The binder covers a mostly helical surface of a phage tail assembly protein from Pseudomonadota, where acidic and basic side chains lie among hydrophobic ones, with loops at the edges. The binder is a nanobody (VHH), and residues are numbered sequentially along each chain rather than by an antibody scheme. All structures and outcomes here are computed predictions, and none comes from an experiment.

Target sequence, possibly one domain of the protein: MDITLKHPVKLATGQTIGKVTLRRPKVKDLKAAQRVSDKAEEQELALIALLAGLTPEDIEELDLADYKAIAESFRAMLDTQG

Starting nanobody: QVQLQESGGGLVQAGDSLRLSCTTSGSSVRYYNMGWFRQAPGEEREFGASISILGTTEYADSVKGRFTISRDNAKNTVYLQMNSLKAEDTAVYYCAAAVSAGSARLGLADYWGQGTQVTVSS

Here is the predicted structure of the unmutated complex.
């Protein structure tokens, strides 16, 4: 699932991206994210980073509106099989 | 469009228990981060409890150990079980639904109910 960023972000690698692609989550991804922290916000961020193939630090650099769009796409993945 | 409806508020004695309910329409509670907030007269709305999409619960220090948030997906309802109520718990209690976990905890939720009054007398 592709999310177009309204505010492109420069990754720690130096690369600038205008799009984030989320793969579908697996059970191991949920477990890995849950081990990061007992805080829901940190678990969510870690899971999104795993699914996007980015670091948590890279996700933290996103505009908040873009993060919300990514979070909505993540929510929709869990909601439906379609 | 998600609509939230709180119920279960009322007047109780200190030490009593109450269970608040929040029923959603337009979407399932399973697919949102859900929260309960409260606001006493003349005060800012304050965080009470939240349950994330992944099932992680969080509580304000003032209610930890006394309040329990839970979710029943079959009934499309989120509950706040409030035990050992104190006069300080008197407030209007609001249900909230958010796309992100941080928004649910920080009171930046996308959808809010109209509130239900809880009054705790001595």
């Amino acid at each position: 699932m592709d999310i177009t960023l309204k505010h492109p972000v420069k990754l720690a690698t130096g690369q600038t991206i205008g799009k984030v692609t989320l793969r579908r989550p697996k059970v191991k991804d949920l477990k890995a994210a849950q081990r990061v922290s007992d805080k829901a916000e940190e678990q969510e961020l870690a899971l999104i980073a795993l699914l996007a193939g980015l670091t948590p630090e890279d996700i933290e650099e996103l505009d908040l509106a873009d993060y919300k769009a990514i979070a909505e796409s993540f929510r929709a993945m869990l909601d439906t099989q379609g | 469009q998600v609509q939230l409806q709180e119920s279960g508020g009322g007047l109780v004695q200190a030490g009593d228990s109450l269970r608040l309910s929040c029923t959603t329409s337009g979407s399932s509670v399973r697919y949102y981060n859900m929260g309960w907030f409260r606001q006493a007269p003349g005060e800012e709305r304050e965080f009470g409890a939240s349950i994330s999409i992944l099932g992680t619960t969080e509580y304000a220090d003032s209610v930890k150990g006394r309040f329990t948030i839970s979710r029943d997906n079959a009934k499309n309802t989120v509950y706040l079980q409030m035990n050992s109520l104190k006069a300080e718990d008197t407030a209007v209690y609001y249900c909230a639904a958010a796309v992100s976990a941080g928004s649910a905890r920080l009171g930046l939720a996308d959808y809010w109910g109209q509130g239900t009054q809880v009054t705790v007398s001595s």

In the starting model, CDR1 lays Y31 against target L78 and D79, and Y32 against target R75. In CDR2, I53 also rests on target R75, T56 sits on target A40 and hydrogen-bonds to target Q43, and E58 bonds to the backbone of target A40. CDR3 places V99 on target A71 and E72, while A101 touches target A40 and makes a backbone hydrogen bond to target E44. Binder D110 forms a salt bridge with target K68.

Edits are always to the binder. Each mutant is built from and compared with the template, the best design so far, which at first is the starting nanobody.

S27D with D110N is expected to weaken binding severely. In the template, binder S27 in CDR1 only grazes target R75, while binder D110 in CDR3 pairs with target K68. Asparagine keeps the shape of aspartate without its charge, so it cannot form that salt bridge. This is a plausible cause, but the mutant has no reliable pose to inspect and the two edits cannot be separated. Neither is kept.

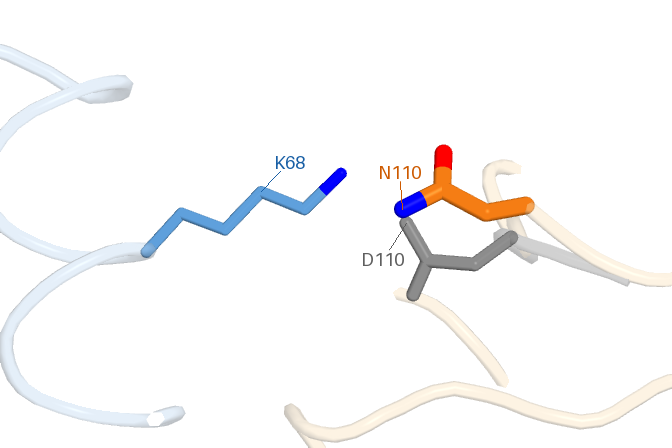
D110N beside target K68, with the mutant laid onto the template's pose, the old side chain in gray, the new one in orange and the target in blue. The close-ups each come from a single predicted structure, whose polar contacts are dashed; some don't hold up in repeat predictions, and the text doesn't count them.

When S100Y is modeled, the complex with the target is strongly destabilized. The binder's serine, in CDR3, lies in light contact with target E44, Y67 and A71. With tyrosine there, no dependable pose emerges. The ring may be too large for the space between these helices, though there are no contacts to confirm it. The serine stays.

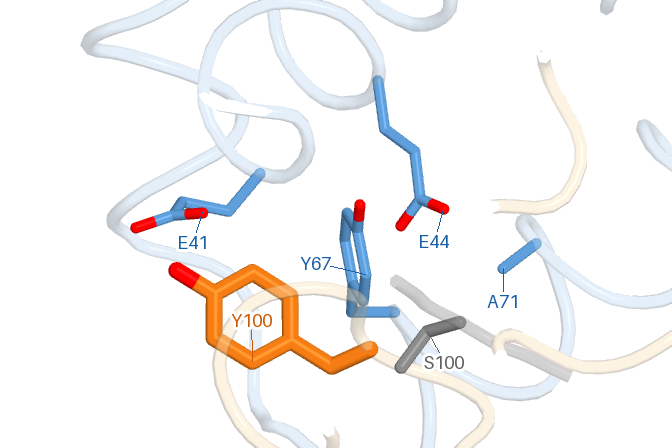
S100Y with target E41, E44, Y67 and A71.

In this binder, N33Q reduces predicted binding. The CDR1 asparagine hardly reaches target E44, and glutamine, one methylene longer, forms a hydrogen bond to it. The contacts do not explain the loss, but they show that an extra hydrogen bond need not make a better design. The edit is dropped.

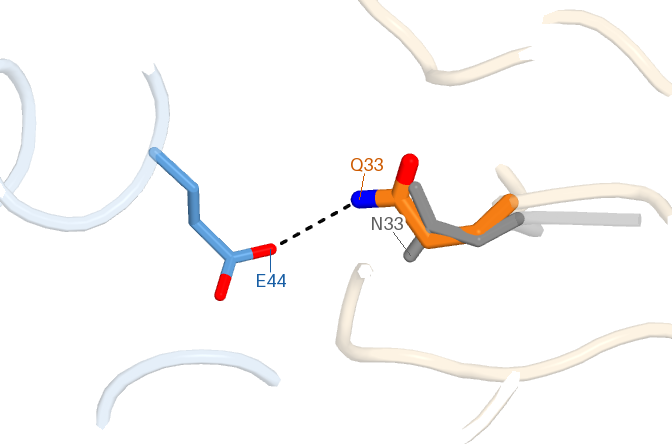
N33Q with target E44.

For binding to the target, T56V with G102N is predicted to be harmful. Valine at binder position 56 still rests on target A40, but it has a methyl in place of threonine's hydroxyl and loses the hydrogen bond to target Q43. The asparagine at 102, in CDR3, only brushes target E41, as the glycine does. Binder E58 also ends up close to target E41, putting two negative charges together. Either the lost bond or the repulsion could contribute, and the template is unchanged.

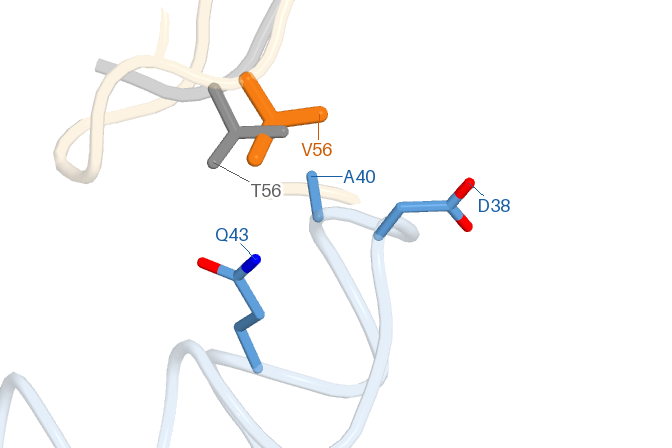
T56V with target D38, A40 and Q43.

Y31T with L106R is expected to improve binding. In CDR1, binder Y31 lies on target L78 and D79. The smaller threonine keeps contact with D79 and both packs against and hydrogen-bonds to target R75. In CDR3, binder L106 has no consistent contact with the target, whereas arginine has the length and charge to form a salt bridge with target E41. Both new interactions are chemically reasonable, and the gain belongs to the pair. This mutant becomes the template.

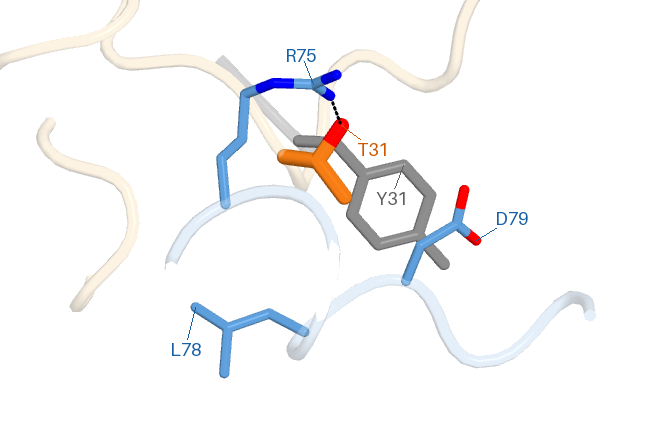
Y31T with target R75, L78 and D79.

When T56M is modeled on this new template, the complex is destabilized. The binder's methionine keeps the contact with target A40 and extends to the target's loop residue D38, but the hydrogen bond to target Q43 disappears. As this edit is made alone, it suggests that added nonpolar contact with an acidic loop residue is a poor trade for the threonine hydroxyl. The threonine stays.

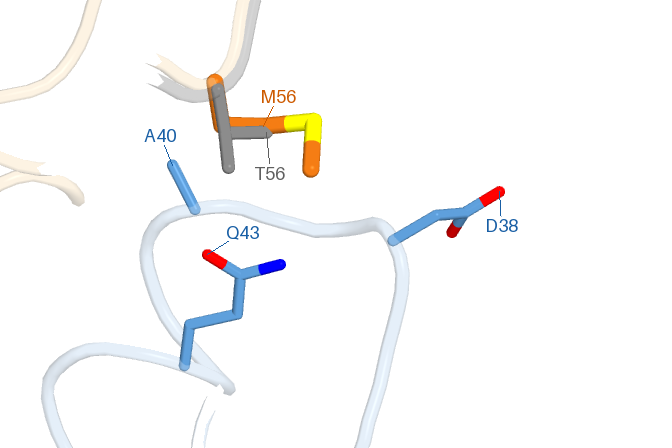
T56M with target D38, A40 and Q43.

In this binder, R30Q with G102T reduces predicted binding. Binder R30 in CDR1 forms a salt bridge with target D79, and neutral glutamine gives this up for a faint touch on target T80. Threonine at binder position 102 packs on and hydrogen-bonds to target E41, which the glycine only grazes. Nearby, binder V99 shifts from target A71 toward target K68, and binder T31 stops packing on target R75. The losses on the CDR1 side may outweigh the new bond, although replacing a flexible glycine could carry its own cost. Neither edit is kept.

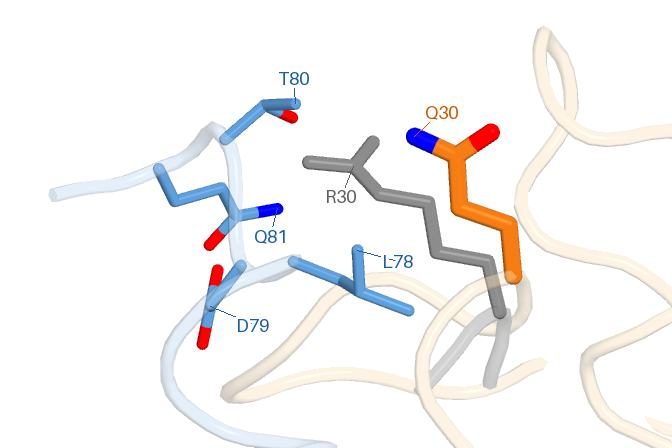
R30Q with target L78, D79, T80 and Q81.

For binding to the target, T56L is predicted to be harmful. The binder's leucine spreads over target D38, K39 and A40, covering more than threonine does, but it cannot hydrogen-bond to target Q43. As with methionine, broader packing on this charged loop does not seem to replace the polar contact, and the edit is dropped.

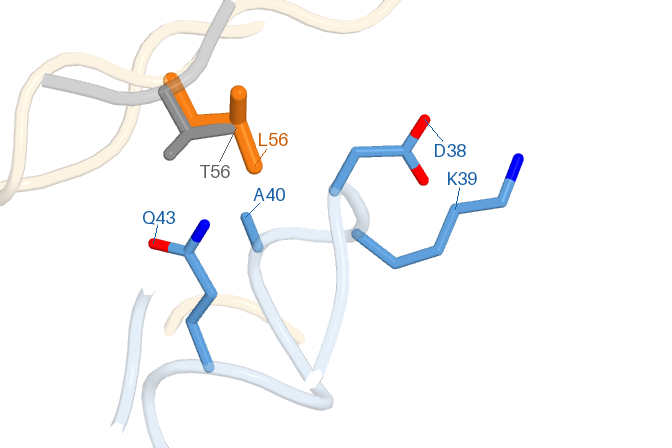
T56L with target D38, K39, A40 and Q43.

S100T is expected to improve binding. Where the binder's serine only skims target E44, Y67 and A71, threonine packs against Y67. Other loops adjust as well: binder T31 gains contact with target L78, binder I53 moves from target R75 to F74, and the backbone of binder L54 hydrogen-bonds to target Q34. One added methyl group probably fills a small gap and lets the nanobody seat more closely, without the bulk of a tyrosine. S100T joins Y31T and L106R in the template.

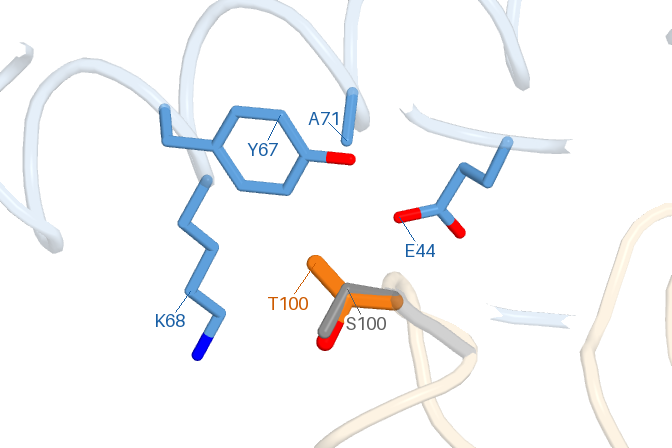
S100T with target E44, Y67, K68 and A71.

When T56L is modeled again, now alongside binder T100, the complex is destabilized. Leucine once more lies across target D38, K39 and A40 and forfeits the hydrogen bond to target Q43. The preference for threonine at binder position 56 therefore holds in both templates, and it stays.

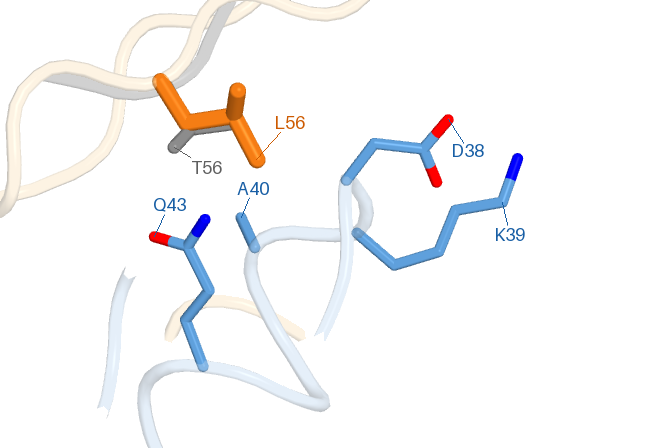
T56L in the updated template, with target D38, K39, A40 and Q43.

In this binder, R30K with S52T reduces predicted binding. In the current template, binder R30 makes only a glancing contact with target L78, and lysine makes an equally light one with target T80. In CDR2, threonine at 52 touches target A40 as faintly as serine does, while binder L54 picks up contact with target L30. Both edits are conservative, and these small shifts do not account for the result. Neither is kept.

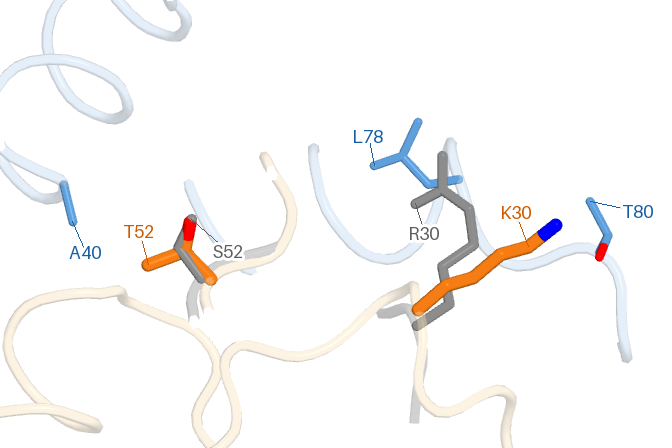
R30K and S52T with target A40, L78 and T80.

For binding to the target, T100Y is predicted to be harmful. This time a tyrosine at binder position 100 does yield a pose, keeping contact with target Y67, reaching target L64 and E41, and hydrogen-bonding to E41. New hydrogen bonds also link the backbone of binder T31 to target R75, and binder N33 to target E44. However, two contacts that arrived with T100 vanish: binder T31 on target L78, and the bond from the binder L54 backbone to target Q34. The ring seems to gain local contacts at the expense of the overall fit, in keeping with its earlier poor showing. The threonine stays.

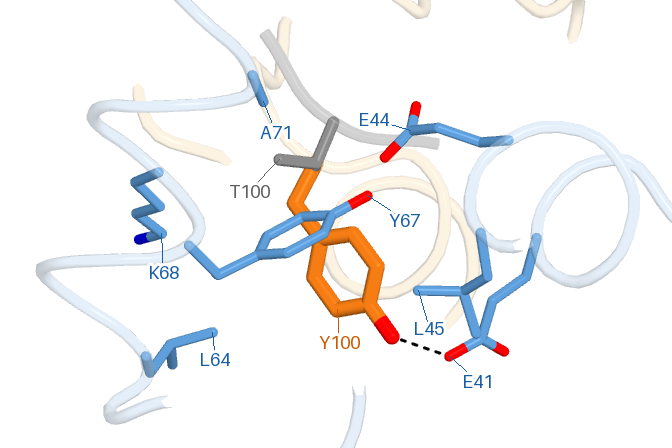
T100Y with target E41, E44, L45, L64, Y67, K68 and A71.

S52D is expected to weaken binding severely. The binder's aspartate packs on target A40, which the serine scarcely touches. Binder I53 gains contact with target R75 and L78, and the backbone of binder T31 bonds to R75, but T31 leaves L78 and binder L54 loses its bond to target Q34. A likely reason for so large a drop is charge: target A40 offers a carboxylate no partner, and it is flanked by the target's acidic D38, E41 and E44. The edit is dropped.

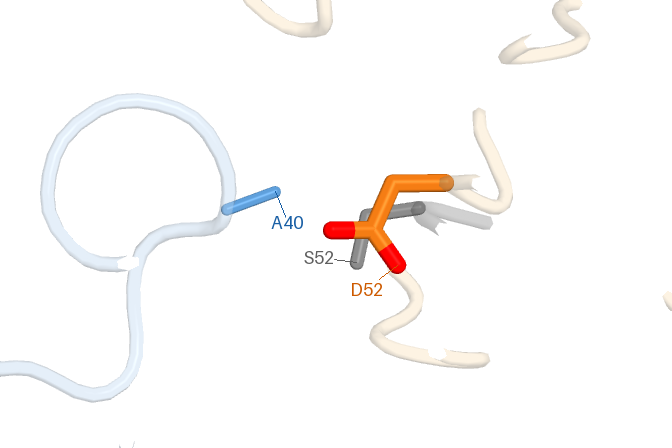
S52D with target A40.

When S27D and T56I are modeled together, the complex is destabilized. Binder S27 lies lightly against target R75 and D79, and aspartate gains a salt bridge with the first while coming close to the like charge of the second. Isoleucine at binder position 56 packs on target D38, A40 and Q43, without threonine's hydrogen bond to Q43. Binder I53 also leaves target F74, and binder L54 loses its bond to target Q34. The result fits the other nonpolar edits at 56, but the share due to S27D is unknown. The template is unchanged.

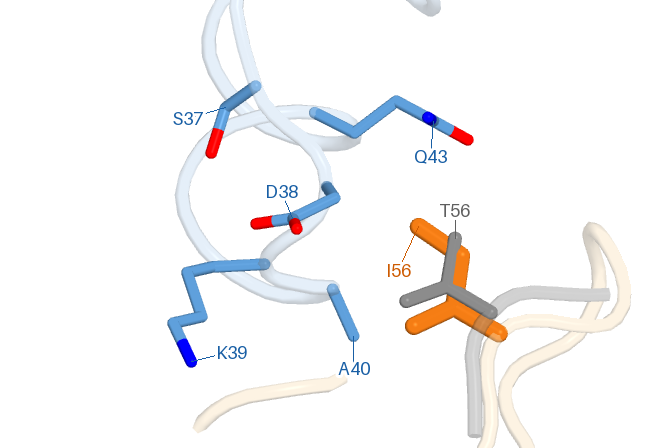
T56I with target S37, D38, K39, A40 and Q43.

In this binder, L54K with D110E sharply reduces predicted binding. In the template, binder L54 in CDR2 rests on target L47 and bonds through its backbone to target Q34, while binder D110 pairs with target K68. Lysine would bring a charge to a hydrophobic contact, and glutamate would keep the charge at 110 but move it outward. The mutant cannot be placed on the target with confidence, so either or both may be responsible. Neither is kept.

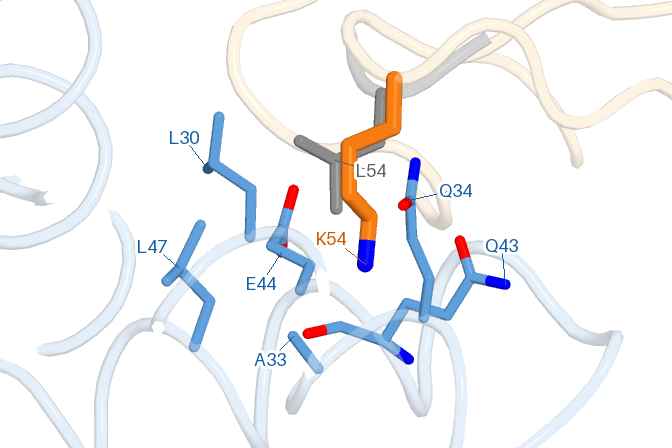
L54K with target L30, A33, Q34, Q43, E44 and L47, with the mutant laid onto the template's pose.

For binding to the target, S52F is predicted to be largely inconsequential. The binder's phenylalanine packs on target A40 and binder A101 gains contact with target E44, while binder I53 loses target F74. These changes may roughly cancel. Since a large neutral ring is tolerated, size alone is unlikely to explain the aspartate result. The template keeps its serine.

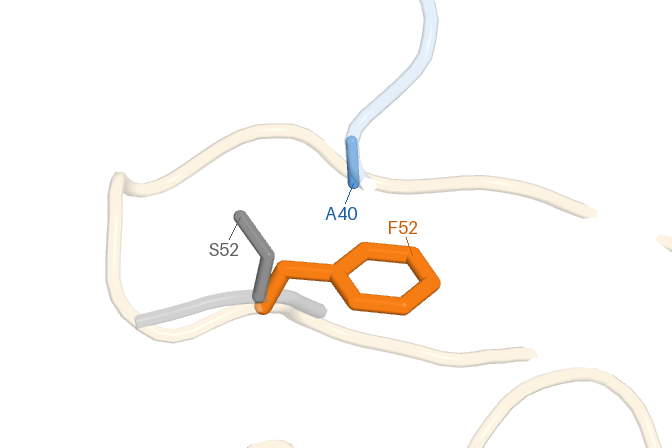
S52F with target A40.

S52E is expected to weaken binding severely. Like phenylalanine, glutamate packs on target A40, with binder A101 gaining target E44 and binder I53 losing target F74. In addition, binder S27 hydrogen-bonds to target R75, and binder E58 loses its bond to the backbone of target A40. With both acidic residues faring so much worse than phenylalanine, negative charge is the likeliest problem at binder position 52. The edit is dropped.

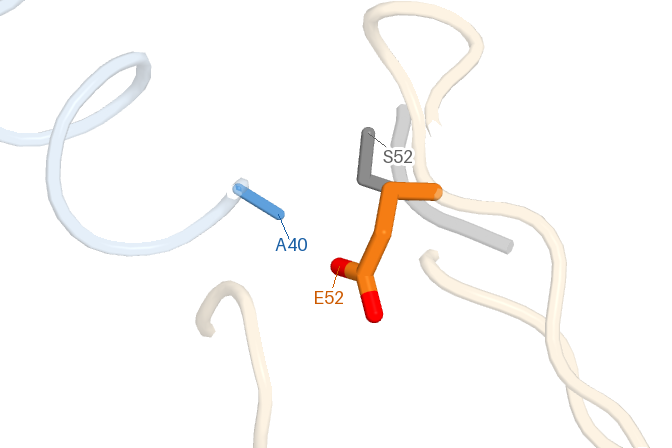
S52E with target A40.

When Y32W is modeled, the complex with the target is stabilized. Tryptophan in CDR1 packs on target R75 just as tyrosine does, and the backbone of neighboring binder T31 gains a hydrogen bond to the same arginine. The broader indole ring probably offers a better face for the arginine's flat, positively charged end. The backbone bond also appears in some poorer mutants, so it is unlikely to be the whole explanation. Y32W is carried forward.

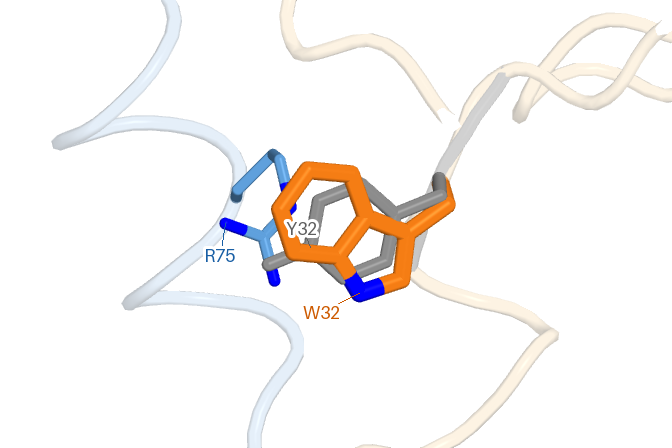
Y32W with target R75.

The best design overall combines Y31T, Y32W, S100T and L106R. It is predicted to bind far better than the starting nanobody, and its interface is modeled with confidence.

Final nanobody: QVQLQESGGGLVQAGDSLRLSCTTSGSSVRTWNMGWFRQAPGEEREFGASISILGTTEYADSVKGRFTISRDNAKNTVYLQMNSLKAEDTAVYYCAAAVTAGSARRGLADYWGQGTQVTVSS

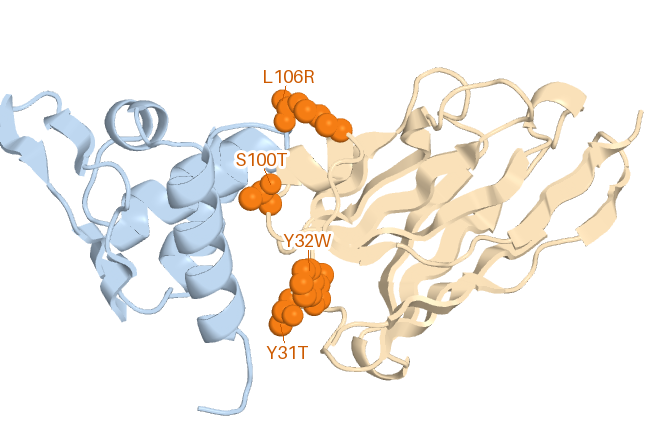
The whole final complex, with the target in pale blue, the binder in pale orange and the side chains that differ from the start as orange spheres.

The predictions favor a binder that surrounds target R75 with a large aromatic residue at 32 and a threonine at 31, which hydrogen-bonds to the arginine and packs on target L78. Beside them, binder R30 bonds to the backbone of L78. Hydrophobic side chains cover the helices, with binder I53 on target F74, binder L54 on target Q43 and L47, and binder V99 along target K68, A71, E72 and R75. Binder position 100 does best with a compact threonine against target Y67.

Around target A40, the models favor a small residue with a hydroxyl at binder position 56, able to bond to target Q43. Binder E58 and A101 hold the same area through hydrogen bonds to the target A40 backbone and target E44. Two salt bridges complete the interface, binder R106 with target E41 and binder D110 with target K68, although neither binder position is tested by an edit on its own.

The predictions argue against an acidic residue at binder position 52, a nonpolar one at 56, tyrosine at 100 and glutamine at 33. They also suggest caution with R30, L54, G102 and D110 of the binder, where edits appear only in pairs that fare worse. On this surface, extra contacts are favored mainly when they leave the existing hydrogen bonds and charge pairs in place.